Scientist: The surface in question is a helical patch on the bacterial ribosomal protein bL12, where nonpolar side chains lie among charged ones.

The target sequence is: MADLTKLVDELSALTVLEAAELSKLLEEKWGVSAAAPVAVAAAPAAGAAAAPAEEQTEFTVVLAKAGDKKINVIKEIRGITGLGLKEAKDLVEGAPKTVKEGVNKDEAEKIKKLLEDNGASVEVK

The starting minibinder, 85 residues long, is: SYALMEFRLKQEINSIAEDELIYVANKYGLSGKEIDELMNKFIRIIEKYEKIIEEHGIARNPFLREVVIRELEEDLREKTKKFLQ

The predicted pose of the binder on its target:
């Protein structure tokens, strides 16, 4: 009668122990496991009070100012947006203008760095 | 598809003009105003070839890409020469 229930409990306990043991081994072997478990734990722990709905996953990159290397900024805008030369020039001259919407944080920071390396002022919202 | 090939050729001619503009601007130390003026002239040349690509269709003329690029490069060089005096 209780064999299936007992087996399920034992498998669940073993699985929990194996997960804990694996976490300990990784922490011991690699020395900086706190960063790795943060990725796994972020979904449940951070979500309880304030964090999950407030974590922004889509960003908007806005060109605030073109700077003094306008042609280089226009070149990068063409690469980022796929716009023609005229359209990219119009975007850069019309700053502040949205460059791209709906990008993740990594891509937004990459775009920002690329444009700032060419003298532009960029906002990520 | 032929629409994708046309799109890519238009992208290519824009990149050629942009690269030439950057090259000229750096080589001759052009001011921001001079860059804008030359860029506008290059844009007009690009628009000419975008219309040619649309009207003639790359699918029916495999030489169109090579002719367009060659003529574009010549036009950009000529416009640059006139601009620089």
């Amino acid at each position: 009668m209780a064999d299936l229930t007992k087996l399920v409990d034992e498998l669940s306990a073993l699985t929990v122990l194996e997960a804990a043991e694996l976490s300990k081994l990784l922490e011991e072997k690699w020395g900086v496991s706190a960063a790795a478990p943060v990725a796994v734990a972020a979904a449940p722990a951070a979500g309880a009070a304030a964090a999950p709905a407030e974590e922004q996953t889509e960003f908007t990159v806005v060109l605030a100012k073109a700077g003094d290397k306008k042609i280089n900024v226009i070149k990068e805008i063409r690469g980022i947006t796929g716009l023609g030369l005229k359209e990219a020039k119009d975007l850069v001259e019309g700053a502040p203008k949205t460059v791209k919407e709906g990008v993740n944080k990594d891509e937004a920071e990459k775009i920002k760095k690329l444009l700032e390396d060419n003298g532009a002022s960029v906002e990520v919202k | 598809s032929y629409a994708l090939m046309e799109f890519r050729l238009k992208q290519e001619i824009n990149s050629i003009a942009e690269d030439e503009l950057i090259y000229v601007a750096n080589k001759y130390g052009l001011s921001g105003k001079e860059i804008d003026e030359l860029m506008n002239k290059f844009i007009r040349i690009i628009e000419k070839y975008e219309k040619i690509i649309e009207e003639h269709g790359i699918a029916r003329n495999p030489f169109l890409r090579e002719v367009v690029i060659r003529e574009l490069e010549e036009d950009l060089r000529e416009k640059t020469k006139k601009f620089l005096q």

Which residues form that patch?

Colleague: The target's helices supply Ile71, Ile74 and Leu85, along with Lys70, Asn72, Lys75, Arg78, Lys86, Lys89 and Glu93. Gly82, Leu83 and Gly84 lie in a loop. All structures and outcomes here are computed predictions, untested by experiment.

Scientist: Say we put Asp36→Tyr and Ile43→Gln into the binder's second helix. Gain, loss, or no real change in binding?

Colleague: A predicted loss. Neither the starting design nor this mutant has a reliable placement on the target, so contacts cannot explain it.

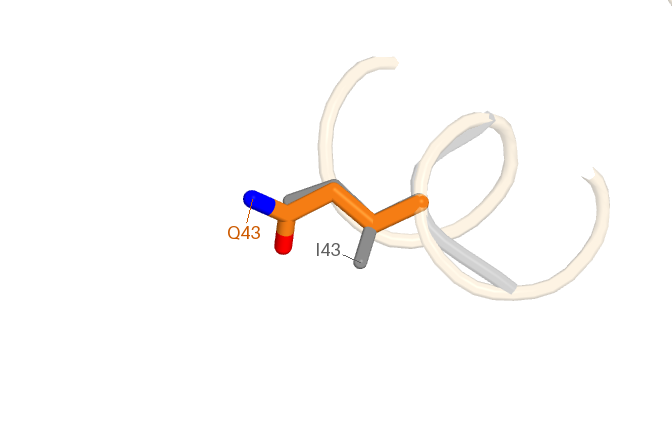
Binder Ile43→Gln, with the old side chain gray and the new one orange; target residues, blue in close-ups, are too distant to appear. These views use one predicted model apiece and draw its polar contacts as dashes; the text counts only contacts that most of the models share.

Scientist: Any binding benefit from Ile43→Trp with Glu47→Tyr, on the same helix?

Colleague: None, the pair is a predicted liability. It adds aromatic bulk, but the binding geometry remains uncertain, as does the cause.

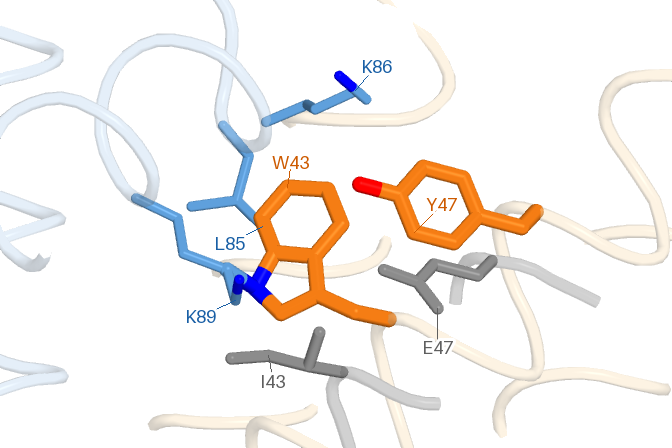
Binder Ile43→Trp and Glu47→Tyr with target Leu85, Lys86 and Lys89.

Scientist: Is Asp36→Tyr with Ile46→Phe better, worse, or the same as the starting design?

Colleague: Worse, as modelled. These second-helix aromatics also leave the binder without a dependable position.

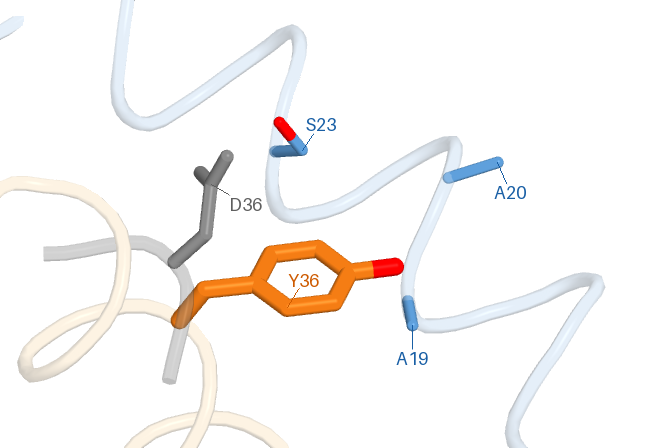
Binder Asp36→Tyr with target Ala19, Ala20 and Ser23.

Scientist: Would Leu21→Lys, in the first helix, be a step backward?

Colleague: Yes, predicted binding worsens. A nonpolar side chain becomes positively charged, though there are no trustworthy contacts to show why that matters.

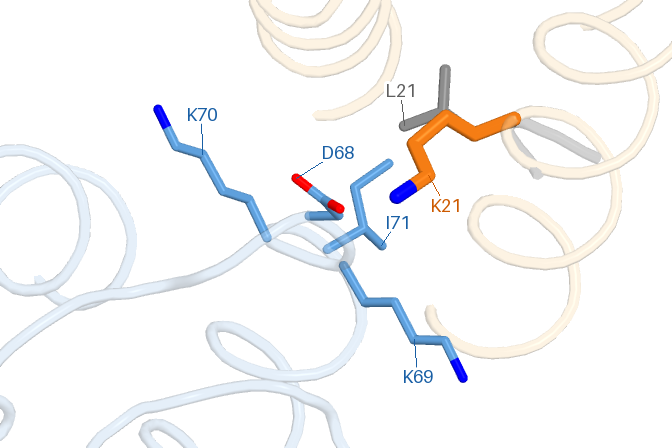
Binder Leu21→Lys with target Asp68, Lys69, Lys70 and Ile71.

Scientist: Does Gln11→Met, also in the first helix, leave binding intact?

Colleague: Yes, the prediction is essentially unchanged. Trading an amide for a thioether leaves the placement unresolved, and the starting design remains the current lead.

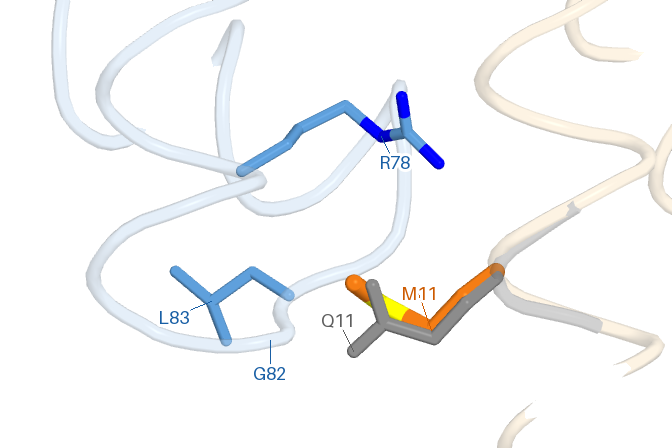
Binder Gln11→Met with target Arg78, Gly82 and Leu83.

Scientist: Say we engineer Phe7→Tyr into that helix. Gain, loss, or no real change?

Colleague: A predicted gain, making this the current lead. The binder now takes up a defined position, with Tyr7 just grazing target Gly82. The added hydroxyl may suit the loop's exposed backbone, but such light contact hardly explains the improvement.

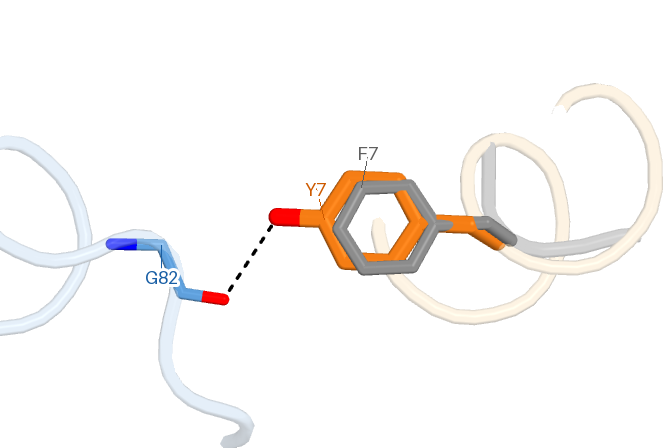
Binder Phe7→Tyr with target Gly82.

Scientist: Any benefit from adding Tyr2→Glu and Asn14→Thr?

Colleague: None, binding is predicted to suffer. In the current lead's first helix, Tyr2 has no lasting target contact, while Asn14 rests against target Gly84 and hydrogen-bonds to the backbone of Leu85. The mutant loses its defined position. Threonine may be too short to keep that bond, though either replacement could be responsible.

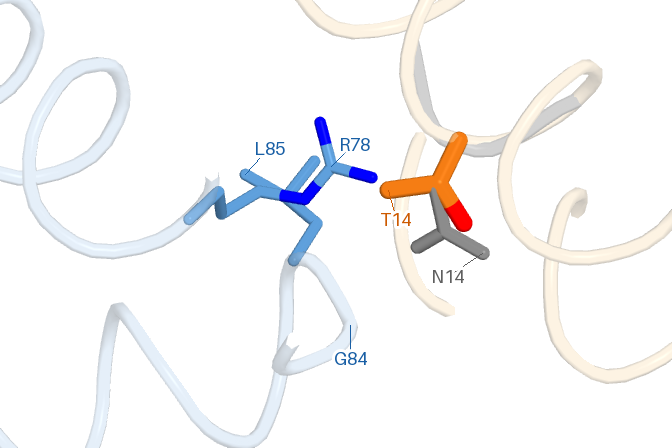
Binder Asn14→Thr with target Arg78, Gly84 and Leu85.

Scientist: Is the Ile43→Phe mutant better, worse, or the same as the current lead?

Colleague: Worse, by prediction. From the binder's second helix, Ile43 lies against target Leu85 and Lys86, and with phenylalanine the placement becomes uncertain. A broad, rigid ring probably fits there less well than a compact branched chain.

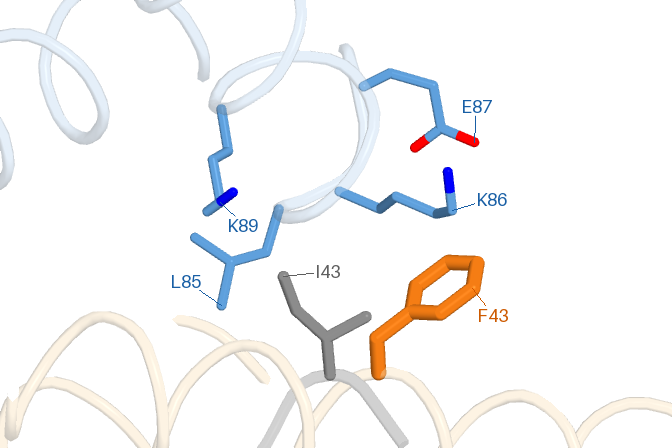
Binder Ile43→Phe with target Leu85, Lys86, Glu87 and Lys89.

Scientist: Would Glu6→Val with Ser15→Gly, both in the first helix, be a step backward?

Colleague: No, a large predicted step forward, and both join the current lead. Binder position 6 makes no consistent contact before or after. Ser15 hydrogen-bonds to target Arg78, whereas Gly15 only brushes it. The gains appear elsewhere: binder Glu18 and Met39 now meet target Leu85, and binder Asp19 forms a salt bridge with target Lys75. Removing the serine side chain might let the helix settle closer, but the two replacements' effects cannot be separated.

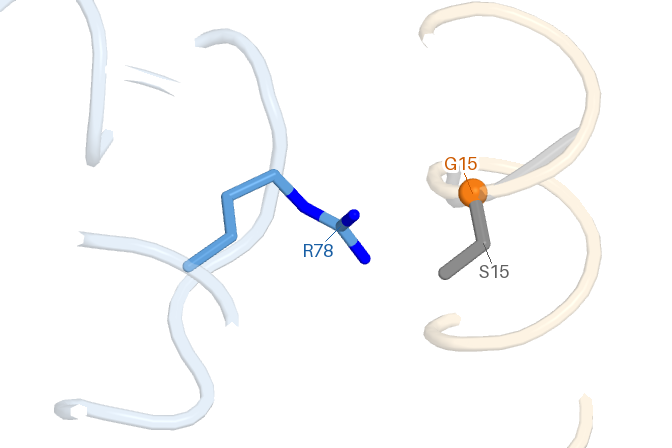
Binder Ser15→Gly with target Arg78.

Scientist: Does Glu18→Trp leave binding intact?

Colleague: No, it severely impairs predicted binding. Glu18, on the binder's first helix, lies against target Lys75 and Leu85, hydrogen-bonds to the Lys75 backbone and forms a salt bridge with Arg78. With tryptophan, no reliable arrangement emerges. The charge is gone, and the indole is plausibly too large for the space.

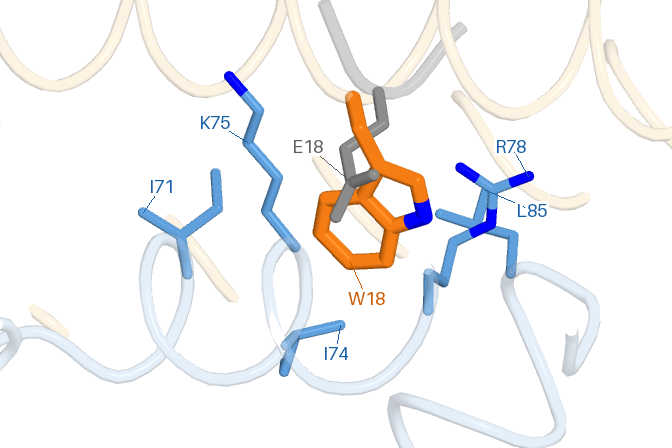
Binder Glu18→Trp with target Ile71, Ile74, Lys75, Arg78 and Leu85.

Scientist: Say we combine Gln11→Met and Ile22→Glu in the first helix. Gain, loss, or no real change?

Colleague: No real predicted change, so neither is kept. Binder Met11 retains a backbone hydrogen bond to target Arg78, but swaps glutamine's side-chain bonds to Arg78 and the Gly82 backbone for packing against Leu83 and Gly84. Binder position 22 trades packing against target Ile71 and Lys75 for a salt bridge with Lys75. Outside the patch, binder Ile52 and His56 lose touch with target Leu17 and Ala20, respectively. Gains and losses may roughly cancel.

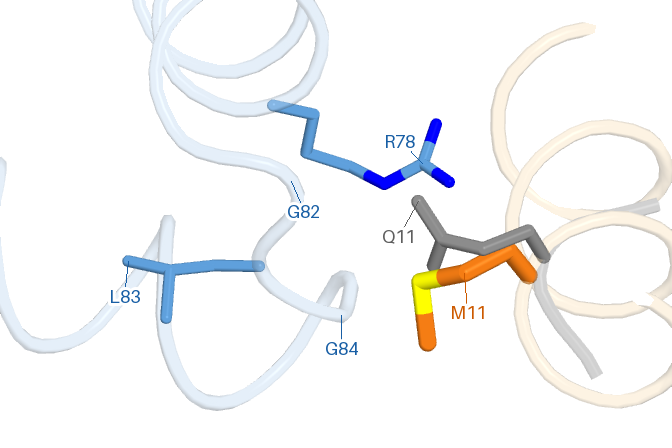
Binder Gln11→Met with target Arg78, Gly82, Leu83 and Gly84.

Scientist: Any binding benefit from Asn14→Tyr with Glu71→Val?

Colleague: None, they are a major predicted liability. Binder Asn14 holds target Gly84 and the Leu85 backbone, while binder Glu71, in the third helix, sits against target Thr15 and Val16 and hydrogen-bonds to the Val16 backbone. The mutant cannot be placed reliably. Valine's side chain forms no hydrogen bonds and tyrosine is much larger than asparagine, so either could do the damage.

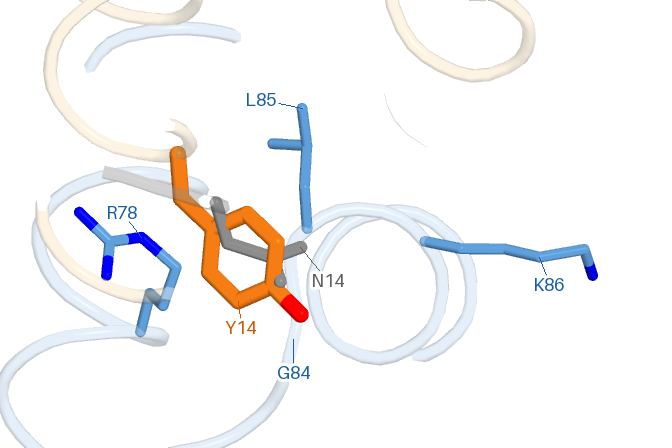
Binder Asn14→Tyr with target Arg78, Gly84, Leu85 and Lys86.

Scientist: Is Ser1→Ile better, worse, or the same as the current lead?

Colleague: Far worse in the prediction. Ser1, at the binder's nonhelical tip, skims target Val38 and Val40, while isoleucine finds no stable partner. The binder shifts: its Asn14 gains packing with target Leu85, but its Ile52 leaves target Val16 and Leu17, and its His56 also leaves Leu17. Those losses may contribute, though the local contacts don't explain so large an effect.

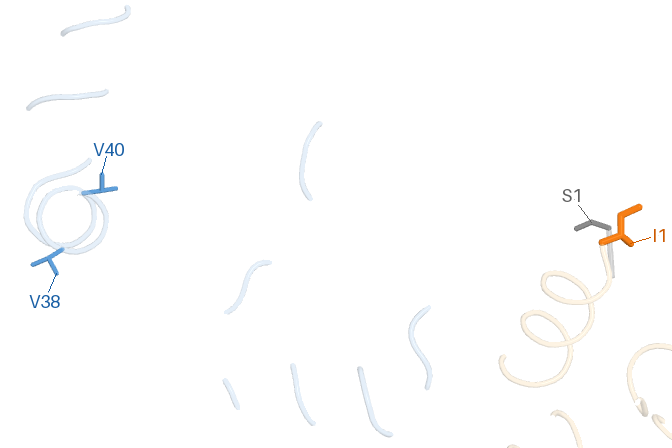
Binder Ser1→Ile with target Val38 and Val40.

Scientist: Would Tyr7→Phe with Glu18→Tyr be a step backward?

Colleague: Yes, modelled binding worsens. In the current lead, Tyr7 hydrogen-bonds to the backbone of target Gly82, which phenylalanine merely grazes. Binder Tyr18 meets target Ile71 and Lys75 and bonds to the Ile71 backbone, but lacks glutamate's contacts with Arg78 and Leu85. The binder moves, breaking its Asp19 salt bridge and parting its Leu21 from target Ile71 and its His56 from target Ala20. The ring at 18 may push it aside, although the lost hydroxyl could also matter.

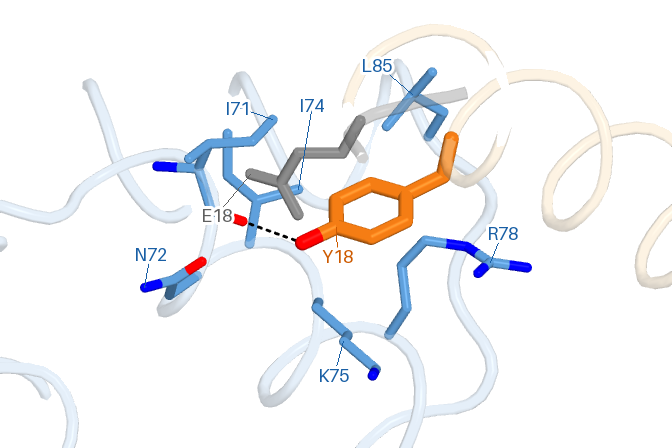
Binder Glu18→Tyr with target Ile71, Lys75, Arg78 and Leu85.

Scientist: Does Glu18→Ile with Val67→Ala leave binding intact?

Colleague: Yes, and it improves predicted binding, so both enter the current lead. Binder Ile18 gives up glutamate's salt bridge and hydrogen bond, but packs against target Ile71 as well as Lys75 and Leu85. An aliphatic group plausibly suits those nonpolar side chains and lysine's hydrocarbon stem. In the third helix, Ala67 loses valine's contact with target Val16. Binder Ile46, Ile52 and His56 also let go of target Leu85, Val16 and Ala20, respectively. The new packing is a tempting explanation, but neither replacement appears alone.

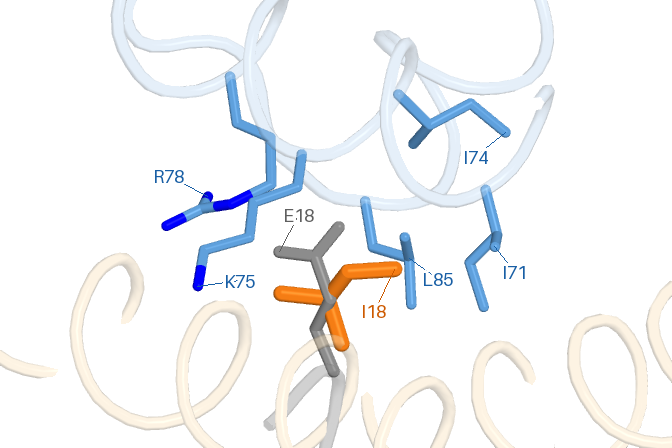
Binder Glu18→Ile with target Ile71, Ile74, Lys75, Arg78 and Leu85.

Scientist: Say we introduce Tyr7→Asp and Ile18→Leu. Gain, loss, or no real change?

Colleague: No real change is expected, and the current lead stays. Binder Asp7 loses tyrosine's bond to target Gly82, while Leu18 keeps isoleucine's partners and adds target Ile74. Binder Met39, Ile46 and Ile52 pick up target Ile71, Leu85 and Val16, respectively. Extra packing may offset the missing hydrogen bond, or both differences may be minor.

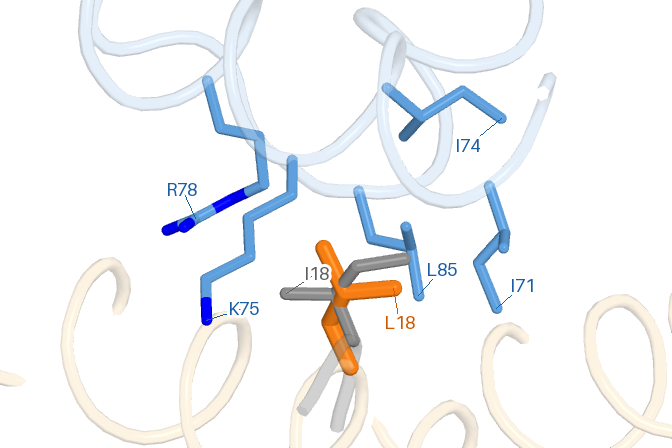
Binder Ile18→Leu with target Ile71, Ile74, Lys75, Arg78 and Leu85.

Scientist: Any binding benefit from Leu64→Ile, in the third helix?

Colleague: No predicted benefit and no harm, so it isn't kept. The binder shifts, but neither side chain consistently reaches the target, which may be why the swap is tolerated.

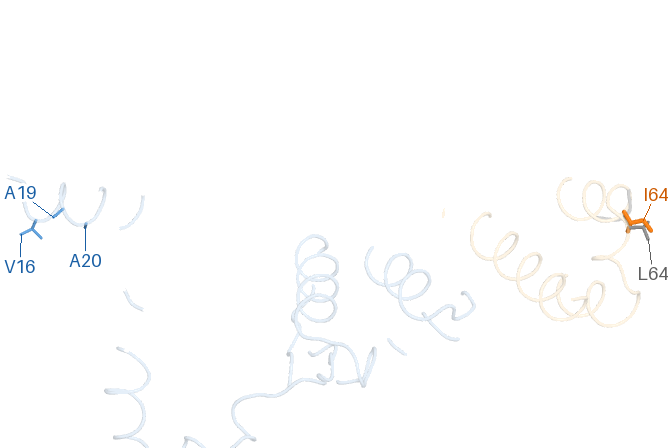
Binder Leu64→Ile with target Val16, Ala19 and Ala20.

Scientist: Which design comes out best overall?

Colleague: The one carrying Glu6→Val, Phe7→Tyr, Ser15→Gly, Glu18→Ile and Val67→Ala. It is predicted to bind far better than the starting design, with a well-defined interface.

Its sequence is: SYALMVYRLKQEINGIAIDELIYVANKYGLSGKEIDELMNKFIRIIEKYEKIIEEHGIARNPFLREAVIRELEEDLREKTKKFLQ

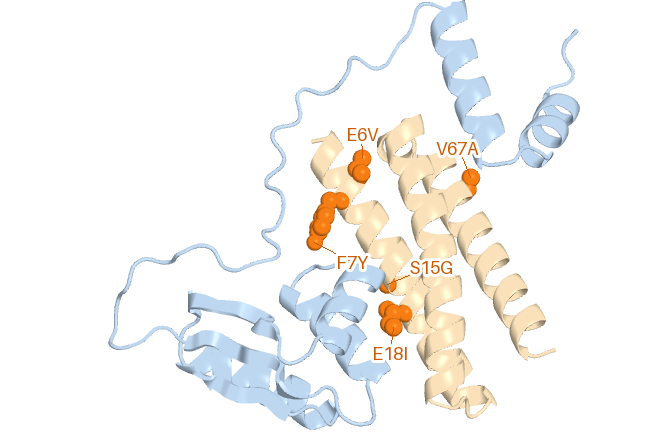
The whole final complex, with the target pale blue, the binder pale orange and side chains that differ from the start as orange spheres.

Scientist: So what does this target want from a binder?

Colleague: The predictions favor aliphatic side chains over its nonpolar patch. Binder position 18 covers target Ile71, Lys75 and Leu85, and the best-performing designs have isoleucine or leucine there. Around it, binder Leu21, Ile22 and Ile35 cover target Ile71, binder Met39 meets target Ile74 and Lys89, and binder Ile43 lies against target Leu85 and Lys86.

They also favor polar partners at the edges. Binder Asn14 hydrogen-bonds to the backbone of target Leu85, and binder Tyr7 and Gln11 to that of target Gly82, although positions 7 and 11 tolerate change in some combinations. Binder Asp19 and Asp36 pair with target Lys75 and Lys70, respectively, though Asp36 also sits near the like charge of target Glu93. Glycine at binder position 15 is favored together with valine at 6.

The predictions argue against aromatics at binder positions 18 and 43, lysine at 21 and, for unclear reasons, isoleucine at 1. Replacing Asn14 also looks risky, though that evidence comes only from paired replacements. Overall, they favor a compact nonpolar center, bordered by hydrogen bonds to the target's backbone and acidic side chains facing its lysines.